# Exploring a nanobody interface with a Brevibacillus 3D domain protein

A lysine on a target loop sits between an aspartate and a tyrosine of the starting nanobody, pairing its charge with one and packing against the other. The target is a 3D domain-containing protein from Brevibacillus. All structures and binding effects here are computed, and none has been tested experimentally.

Target sequence: MIVAFSVAVSVPLAETYEVTAYTAGPESTGKTPGHPAYGVTASGARVREGTTAACPPELPFGTRIHIAGVGERTCLDRGGRIKGRKLDVYIADRSEALRFGRKQALVSVKLP

Starting nanobody: QVQLVETGGGLVQPGGSLRLSCAASGFTFSKKDAGWARQVPGKGLEWVSYILVTGVAPYQDSVKGRFTISRDNAKSTVYLQMNSLKPEDTAVYYCATDKEGSSRPYGPFSWGQGTQVTVSS

Here is the predicted structure of the unmutated complex.
């Protein structure tokens, strides 16, 4: 009797990212509400607080991530500076985005 | 240095069509969002359409369904196909791209010189 186990089990890897925040407003994007791309992400979805992050290209749109000390986000956006181990979290309130600052955080990709 | 050069403006009758072109140089065009704004006589500058590097192309409501923005990264060019033109579309049309920015406040855009579109009987 032969019993075969073919289950590949891996723990999601957490890596350190530099994490910043951005708003939809001109202070982050140069755009005002009259701009047709105001609040429109690179994926075509509109920004949503608590959900939207700008992620590096190696994280496809729709990728769900957990950012330690921040929570879950979905990769729906891109940024010219968001490459490698960098993330930009959407925060609607300008004062809150400024207070978020720039920090290092462990980030893991959530498996489907 | 960044250059944006618009062409394709002119005089056209209502219901007609024009195609604007914006040739870009001095930066990596394929990595930049780009678009069109217009200066309507007696009004301020208003945005018309934008096209992201991903191909997503939002439009101002008043032109949706009549105008189509596109890009050709091999030619470093953004286009605006304008159909069903109306007298209220009469304006100077400016090409724009996002400035490379790493600081706040963010400097908003690099601009072309503009091309006149006149829609009149």

Numbering is sequential along each chain, not by an antibody scheme. The lysine is the target's K31, and its partners are the binder's D98 and Y50. Every replacement is in the binder, and each mutant is compared with the reference, the best design so far.

## V56W, R104L and P108H

What do a tryptophan in CDR2 and two CDR3 replacements do?

Result: The mutant comes out behind in the prediction. In the reference, V56 rests on target G44, R104 hydrogen-bonds to the backbone of target A21, and P108 grazes target G30. Leucine cannot make that side-chain bond, but the mutant has no reliable placement, and the three effects cannot be separated.

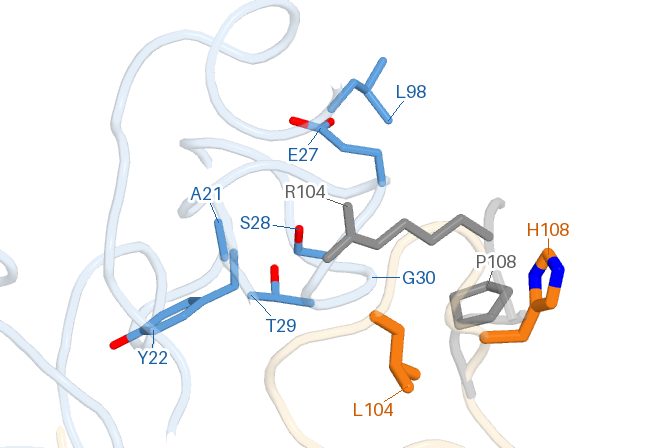
R104L and P108H are overlaid on the earlier pose near target A21 and G30, with old side chains gray, new ones orange and target residues blue. Throughout, dashed lines are the polar contacts of just the one model drawn; the text goes by what most predictions agree on, which may be fewer bonds.

## P58Y

How does an aromatic ring fare at this CDR2 position?

Result: The prediction puts it behind. P58 lies against target P36 and A37. Tyrosine may be too bulky for that spot, though its own contacts remain uncertain.

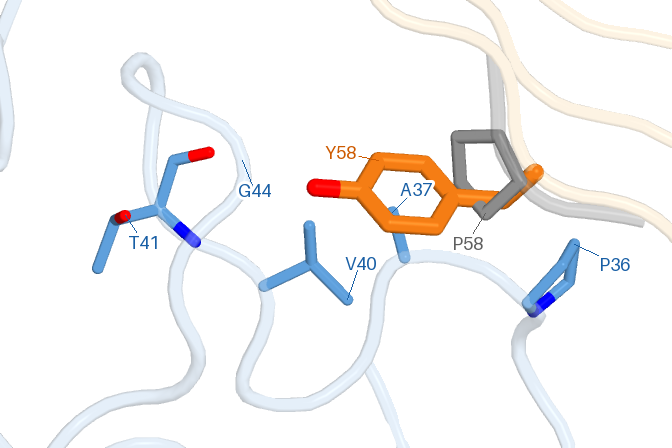
P58Y is overlaid on the earlier pose beside target P36 and A37.

## V56L

What does one extra carbon do at position 56?

Result: This mutant falls behind in the prediction. Leucine keeps the nonpolar character that valine presents to target G44, yet no dependable binding arrangement emerges. The contacts do not explain why.

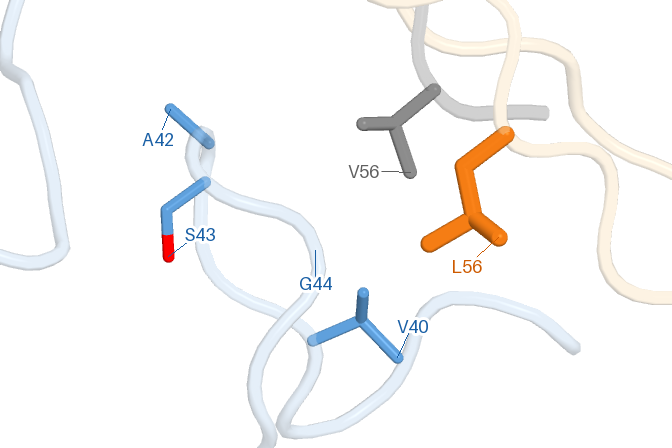
V56L is shown near target S43 and G44.

## V56A

And a smaller side chain in the same place?

Result: Alanine ranks behind the reference in the prediction. It may reach target G44 less well than valine, but its placement is unresolved, and size alone cannot account for both this outcome and leucine's.

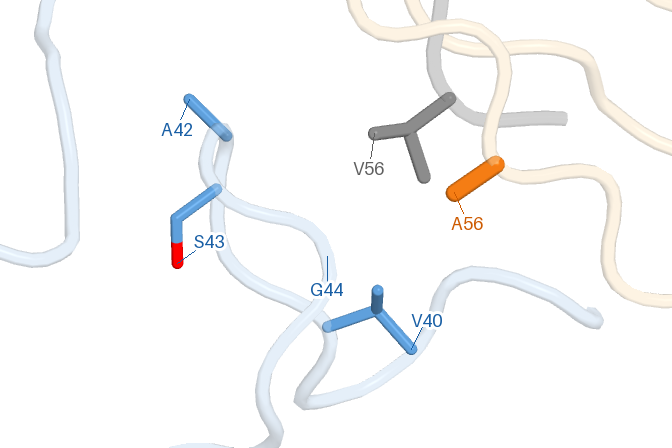
V56A is shown near target A42 and G44.

## Y50F, T54I and F109H

What follows from two less polar CDR2 residues and a histidine in CDR3?

Result: The trio comes out behind in the prediction. Y50 packs against target K31, H35 and A37, and F109 against G30 and H35. T54 touches target A42 and F61 and hydrogen-bonds to the A42 backbone. Losing a hydroxyl at 50 or 54 could matter, but the modeled complex is too uncertain to tell.

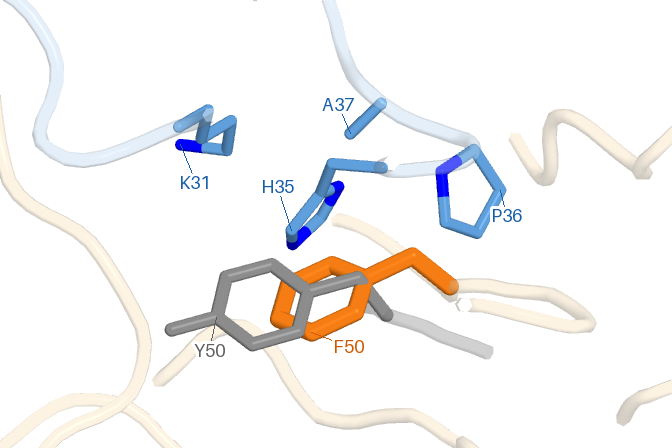
Y50F is shown with target K31, H35 and A37.

## Y50T and R104V

Can short, branched residues stand in for these two large ones?

Result: The predicted ranking leaves them behind. Threonine offers less surface than Y50 to target K31 and H35, while valine cannot reproduce R104's bond to the A21 backbone. Either might explain why the mutant finds no clear position.

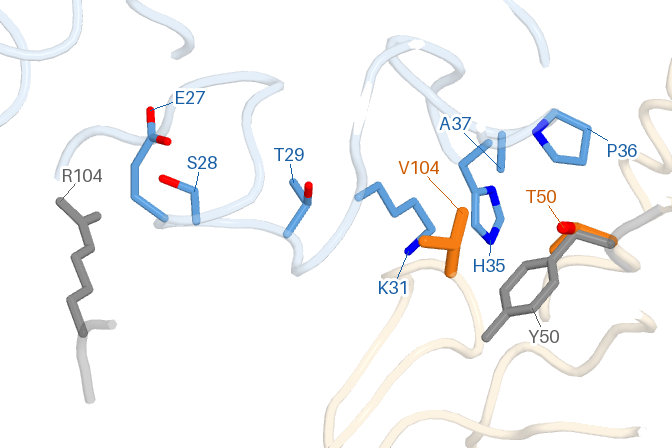
R104V and Y50T are overlaid on the earlier pose near target T29, K31 and H35.

## Y50D and Y106L

What happens when two tyrosines become aspartate and leucine?

Result: This pair lands behind in the prediction. Y106 leans on target T29, and Y50 on the patch around target K31. An aspartate might attract that lysine, but it gives up the ring's broad surface, and no trustworthy arrangement shows such a pairing.

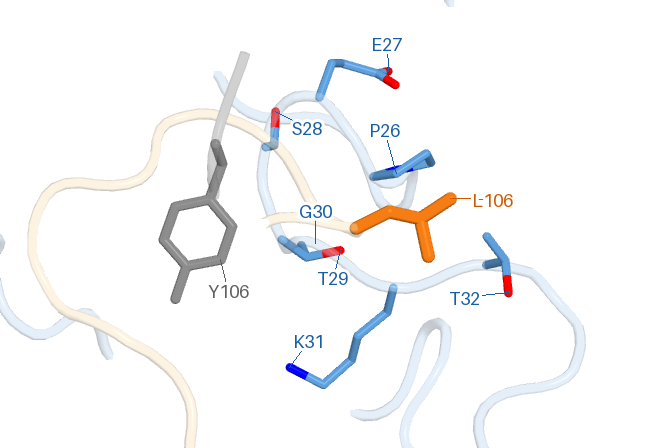
Y106L is overlaid on the earlier pose near target T29 and G30.

## S103N, P105Q and F109P

How does CDR3 respond to two new amides, with one proline removed and another added?

Result: The mutant comes out ahead in the prediction, and all three replacements enter the reference. The binder shifts on the target. Where S103 had no lasting contact, N103 brushes target S28, G79, G80 and R81. Position 105 has no stable partner before or after, and P109 gives up F109's packing on G30 and H35. The contacts alone hardly explain the gain; changing the prolines may reshape the loop.

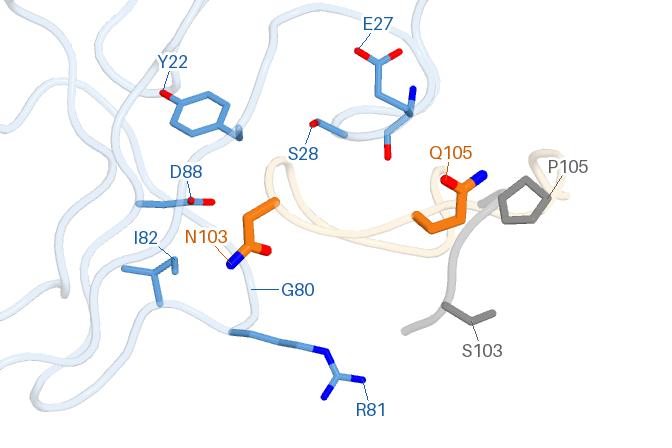
S103N and P105Q are shown near target S28, G80 and R81, with the old binder laid onto the new pose.

## Y50P, S102T and N103S

What comes of a CDR2 proline, a threonine at 102 and a return to serine at 103?

Result: The prediction places this mutant far behind, with no settled orientation. Proline removes Y50's ring from target K31, H35 and A37 and constrains the backbone. The other replacements alter light contacts, including S102's with target D77 and R78 and N103's around G80. No single cause stands out.

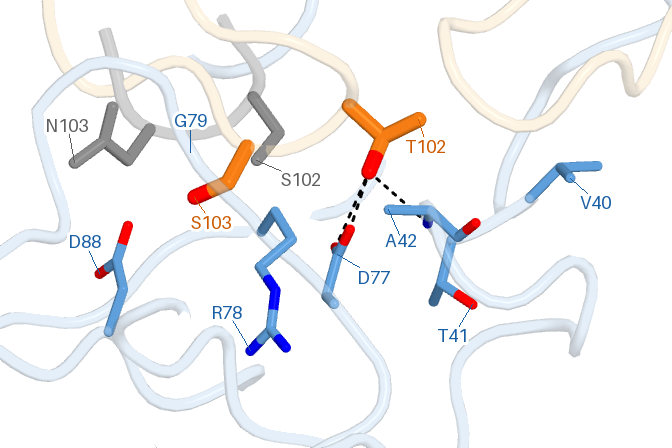
N103S and S102T are shown near target D77, R78 and G79.

## P58L

How does leucine compare with proline at 58?

Result: It comes out far behind in the prediction. P58 still packs on target P36 and A37, which seem reasonable partners for leucine too. The mutant cannot be placed reliably, so the reason stays open.

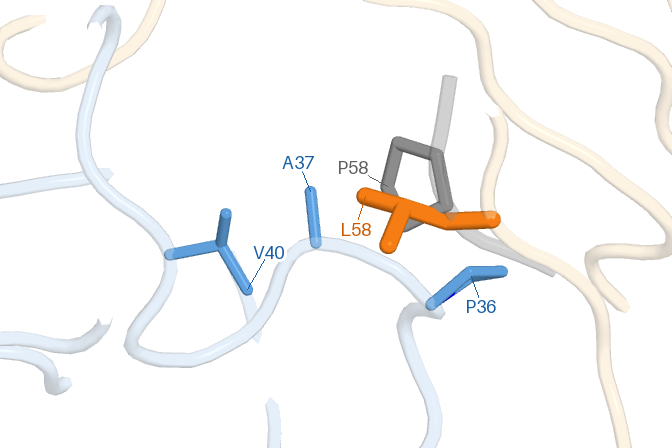
P58L is shown beside target P36, A37 and V40.

## V56L and S102G

What does leucine at 56 do alongside a glycine in CDR3?

Result: The pair moves far ahead in the prediction and is carried forward. The binder shifts again. L56 packs on target G44 as valine did, and G102 lightly touches A42, R78 and G79.

The larger changes are elsewhere. Binder E100 now packs on target G80, binder G101 makes a backbone-to-backbone hydrogen bond with G80, and N103 hydrogen-bonds to K31. T54 loses its bond and close packing with A42. Glycine's flexibility plausibly lets CDR3 settle against the target, but neither replacement is tested alone on this reference.

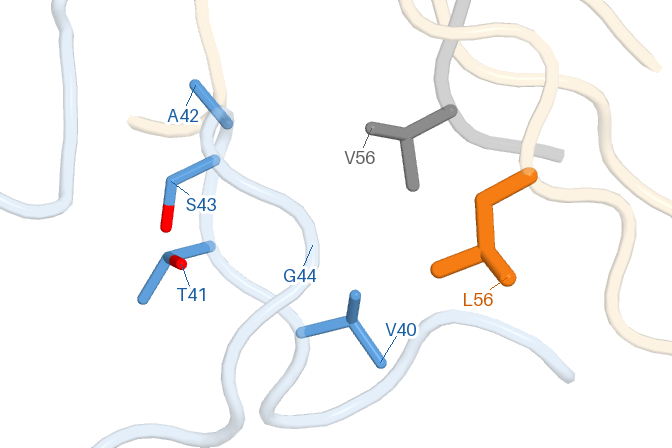
V56L is shown near target A42 and G44.

## T54N, G102S and Q105P

What if 102 and 105 revert while 54 becomes asparagine?

Result: The mutant drops far behind in the prediction, and its position becomes uncertain. In the reference, T54 only skims target A42, whereas Q105 packs on T29 and shares a backbone hydrogen bond with S28. Proline lacks a backbone NH and serine is less flexible than glycine, so either could disturb the loop.

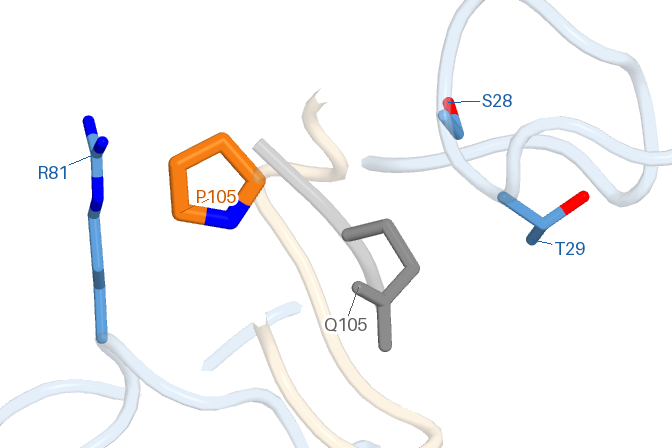
Q105P is overlaid on the earlier pose near target S28 and T29.

## G101Y and R104E

How do an added ring and a charge reversal affect CDR3?

Result: They come out far behind in the prediction. In this reference, R104 forms a salt bridge with target D88, packs on Y22, S28 and G79, and hydrogen-bonds with the S28 and R78 backbones. Glutamate could repel D88, and tyrosine could crowd G101's backbone bond with G80. Both are inferences, since the mutant's contacts are unresolved.

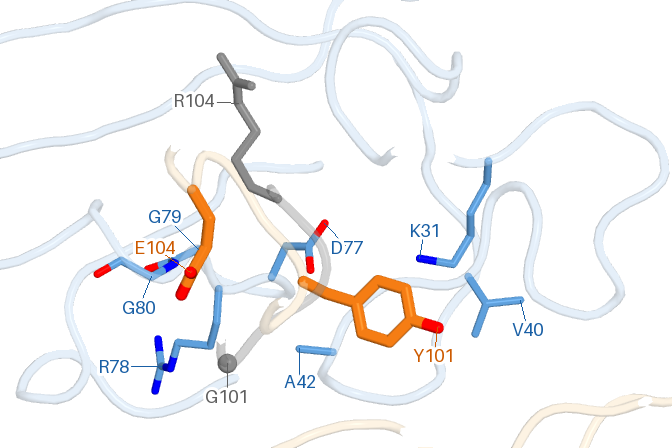
R104E and G101Y are overlaid on the earlier pose near target R78, G79 and G80.

## P58M, R104I and Y106F

What do three nonpolar replacements do together?

Result: The prediction ranks them far behind, without a credible docking arrangement. Isoleucine cannot supply R104's salt bridge to target D88, a likely cost. Methionine also changes the surface facing target P36 and A37, and phenylalanine removes the hydroxyl from Y106, which now packs on target R81.

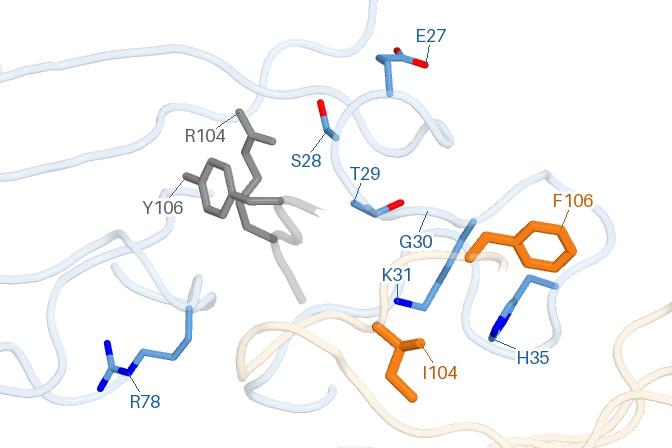
R104I and Y106F are overlaid on the earlier pose near target S28, T29 and R78.

## N103H

Can histidine take over from asparagine?

Result: It finishes far behind in the prediction. N103 hydrogen-bonds to target K31, D77 and the backbones of V40 and R78, and packs on T41 and D77. H103 keeps the D77 and R78 bonds and adds packing on T29, G39 and V40, while binder D98 regains its salt bridge with K31. However, the bonds from 103 to K31 and V40 disappear. The compact amide's hydrogen-bonding geometry appears to matter more than extra surface.

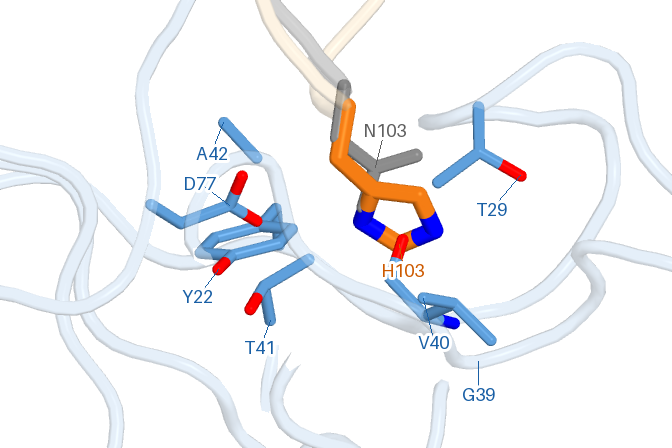
N103H is shown among target V40, T41 and D77.

## P58L

How does leucine at 58 fare on the present reference?

Result: This time it comes out ahead in the prediction and is kept. L58 preserves proline's packing on target P36 and A37 and also reaches V40. The same replacement fell far behind before V56L and S102G, suggesting that its value depends on its neighbors or on how the binder sits.

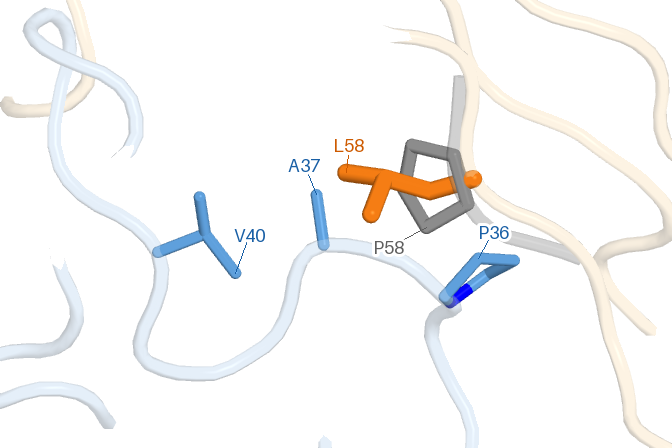
P58L is shown with target P36, A37 and V40.

## What this target wants from a binder

The best design carries V56L, P58L, S102G, S103N, P105Q and F109P. It comes out far ahead of the start in the prediction, with a confidently modeled interface.

Final sequence: QVQLVETGGGLVQPGGSLRLSCAASGFTFSKKDAGWARQVPGKGLEWVSYILVTGLALYQDSVKGRFTISRDNAKSTVYLQMNSLKPEDTAVYYCATDKEGGNRQYGPPSWGQGTQVTVSS

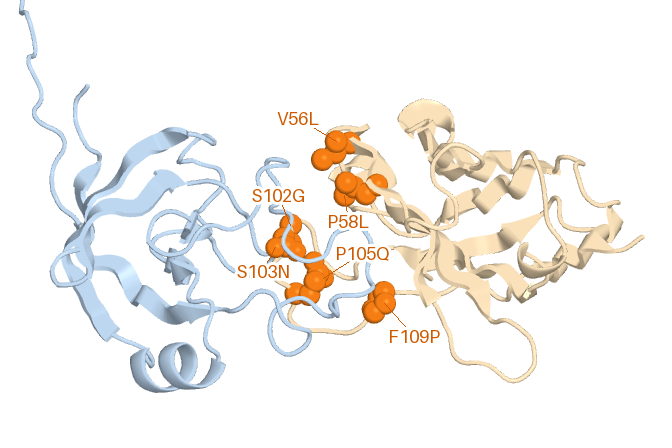
The final complex shows the target in pale blue, the binder in pale orange and side chains that differ from the start as orange spheres.

The predictions favor aromatic and nonpolar packing on the target's loop from K31 to G44. Framework W47 covers H35 and P36, Y50 meets K31, H35 and A37, L56 rests on G44, and L58 reaches V40. Both leucines depend on context, since each falls behind in an earlier design.

In CDR3, they favor glycines at 101 and 102, asparagine at 103 to link target K31, V40 and D77, and arginine at 104 to pair with D88. Q105 contributes a backbone bond with target S28, while E100 and Y106 engage target R81 through charge and packing. Of these, only position 103 is tested by a lone replacement.

The predictions argue against histidine at 103 and, on the starting design, tyrosine at 58 or alanine at 56. They also disfavor replacing Y50 or R104, or putting bulk at 101 or proline at 105, although that evidence comes entirely from mutants with several replacements.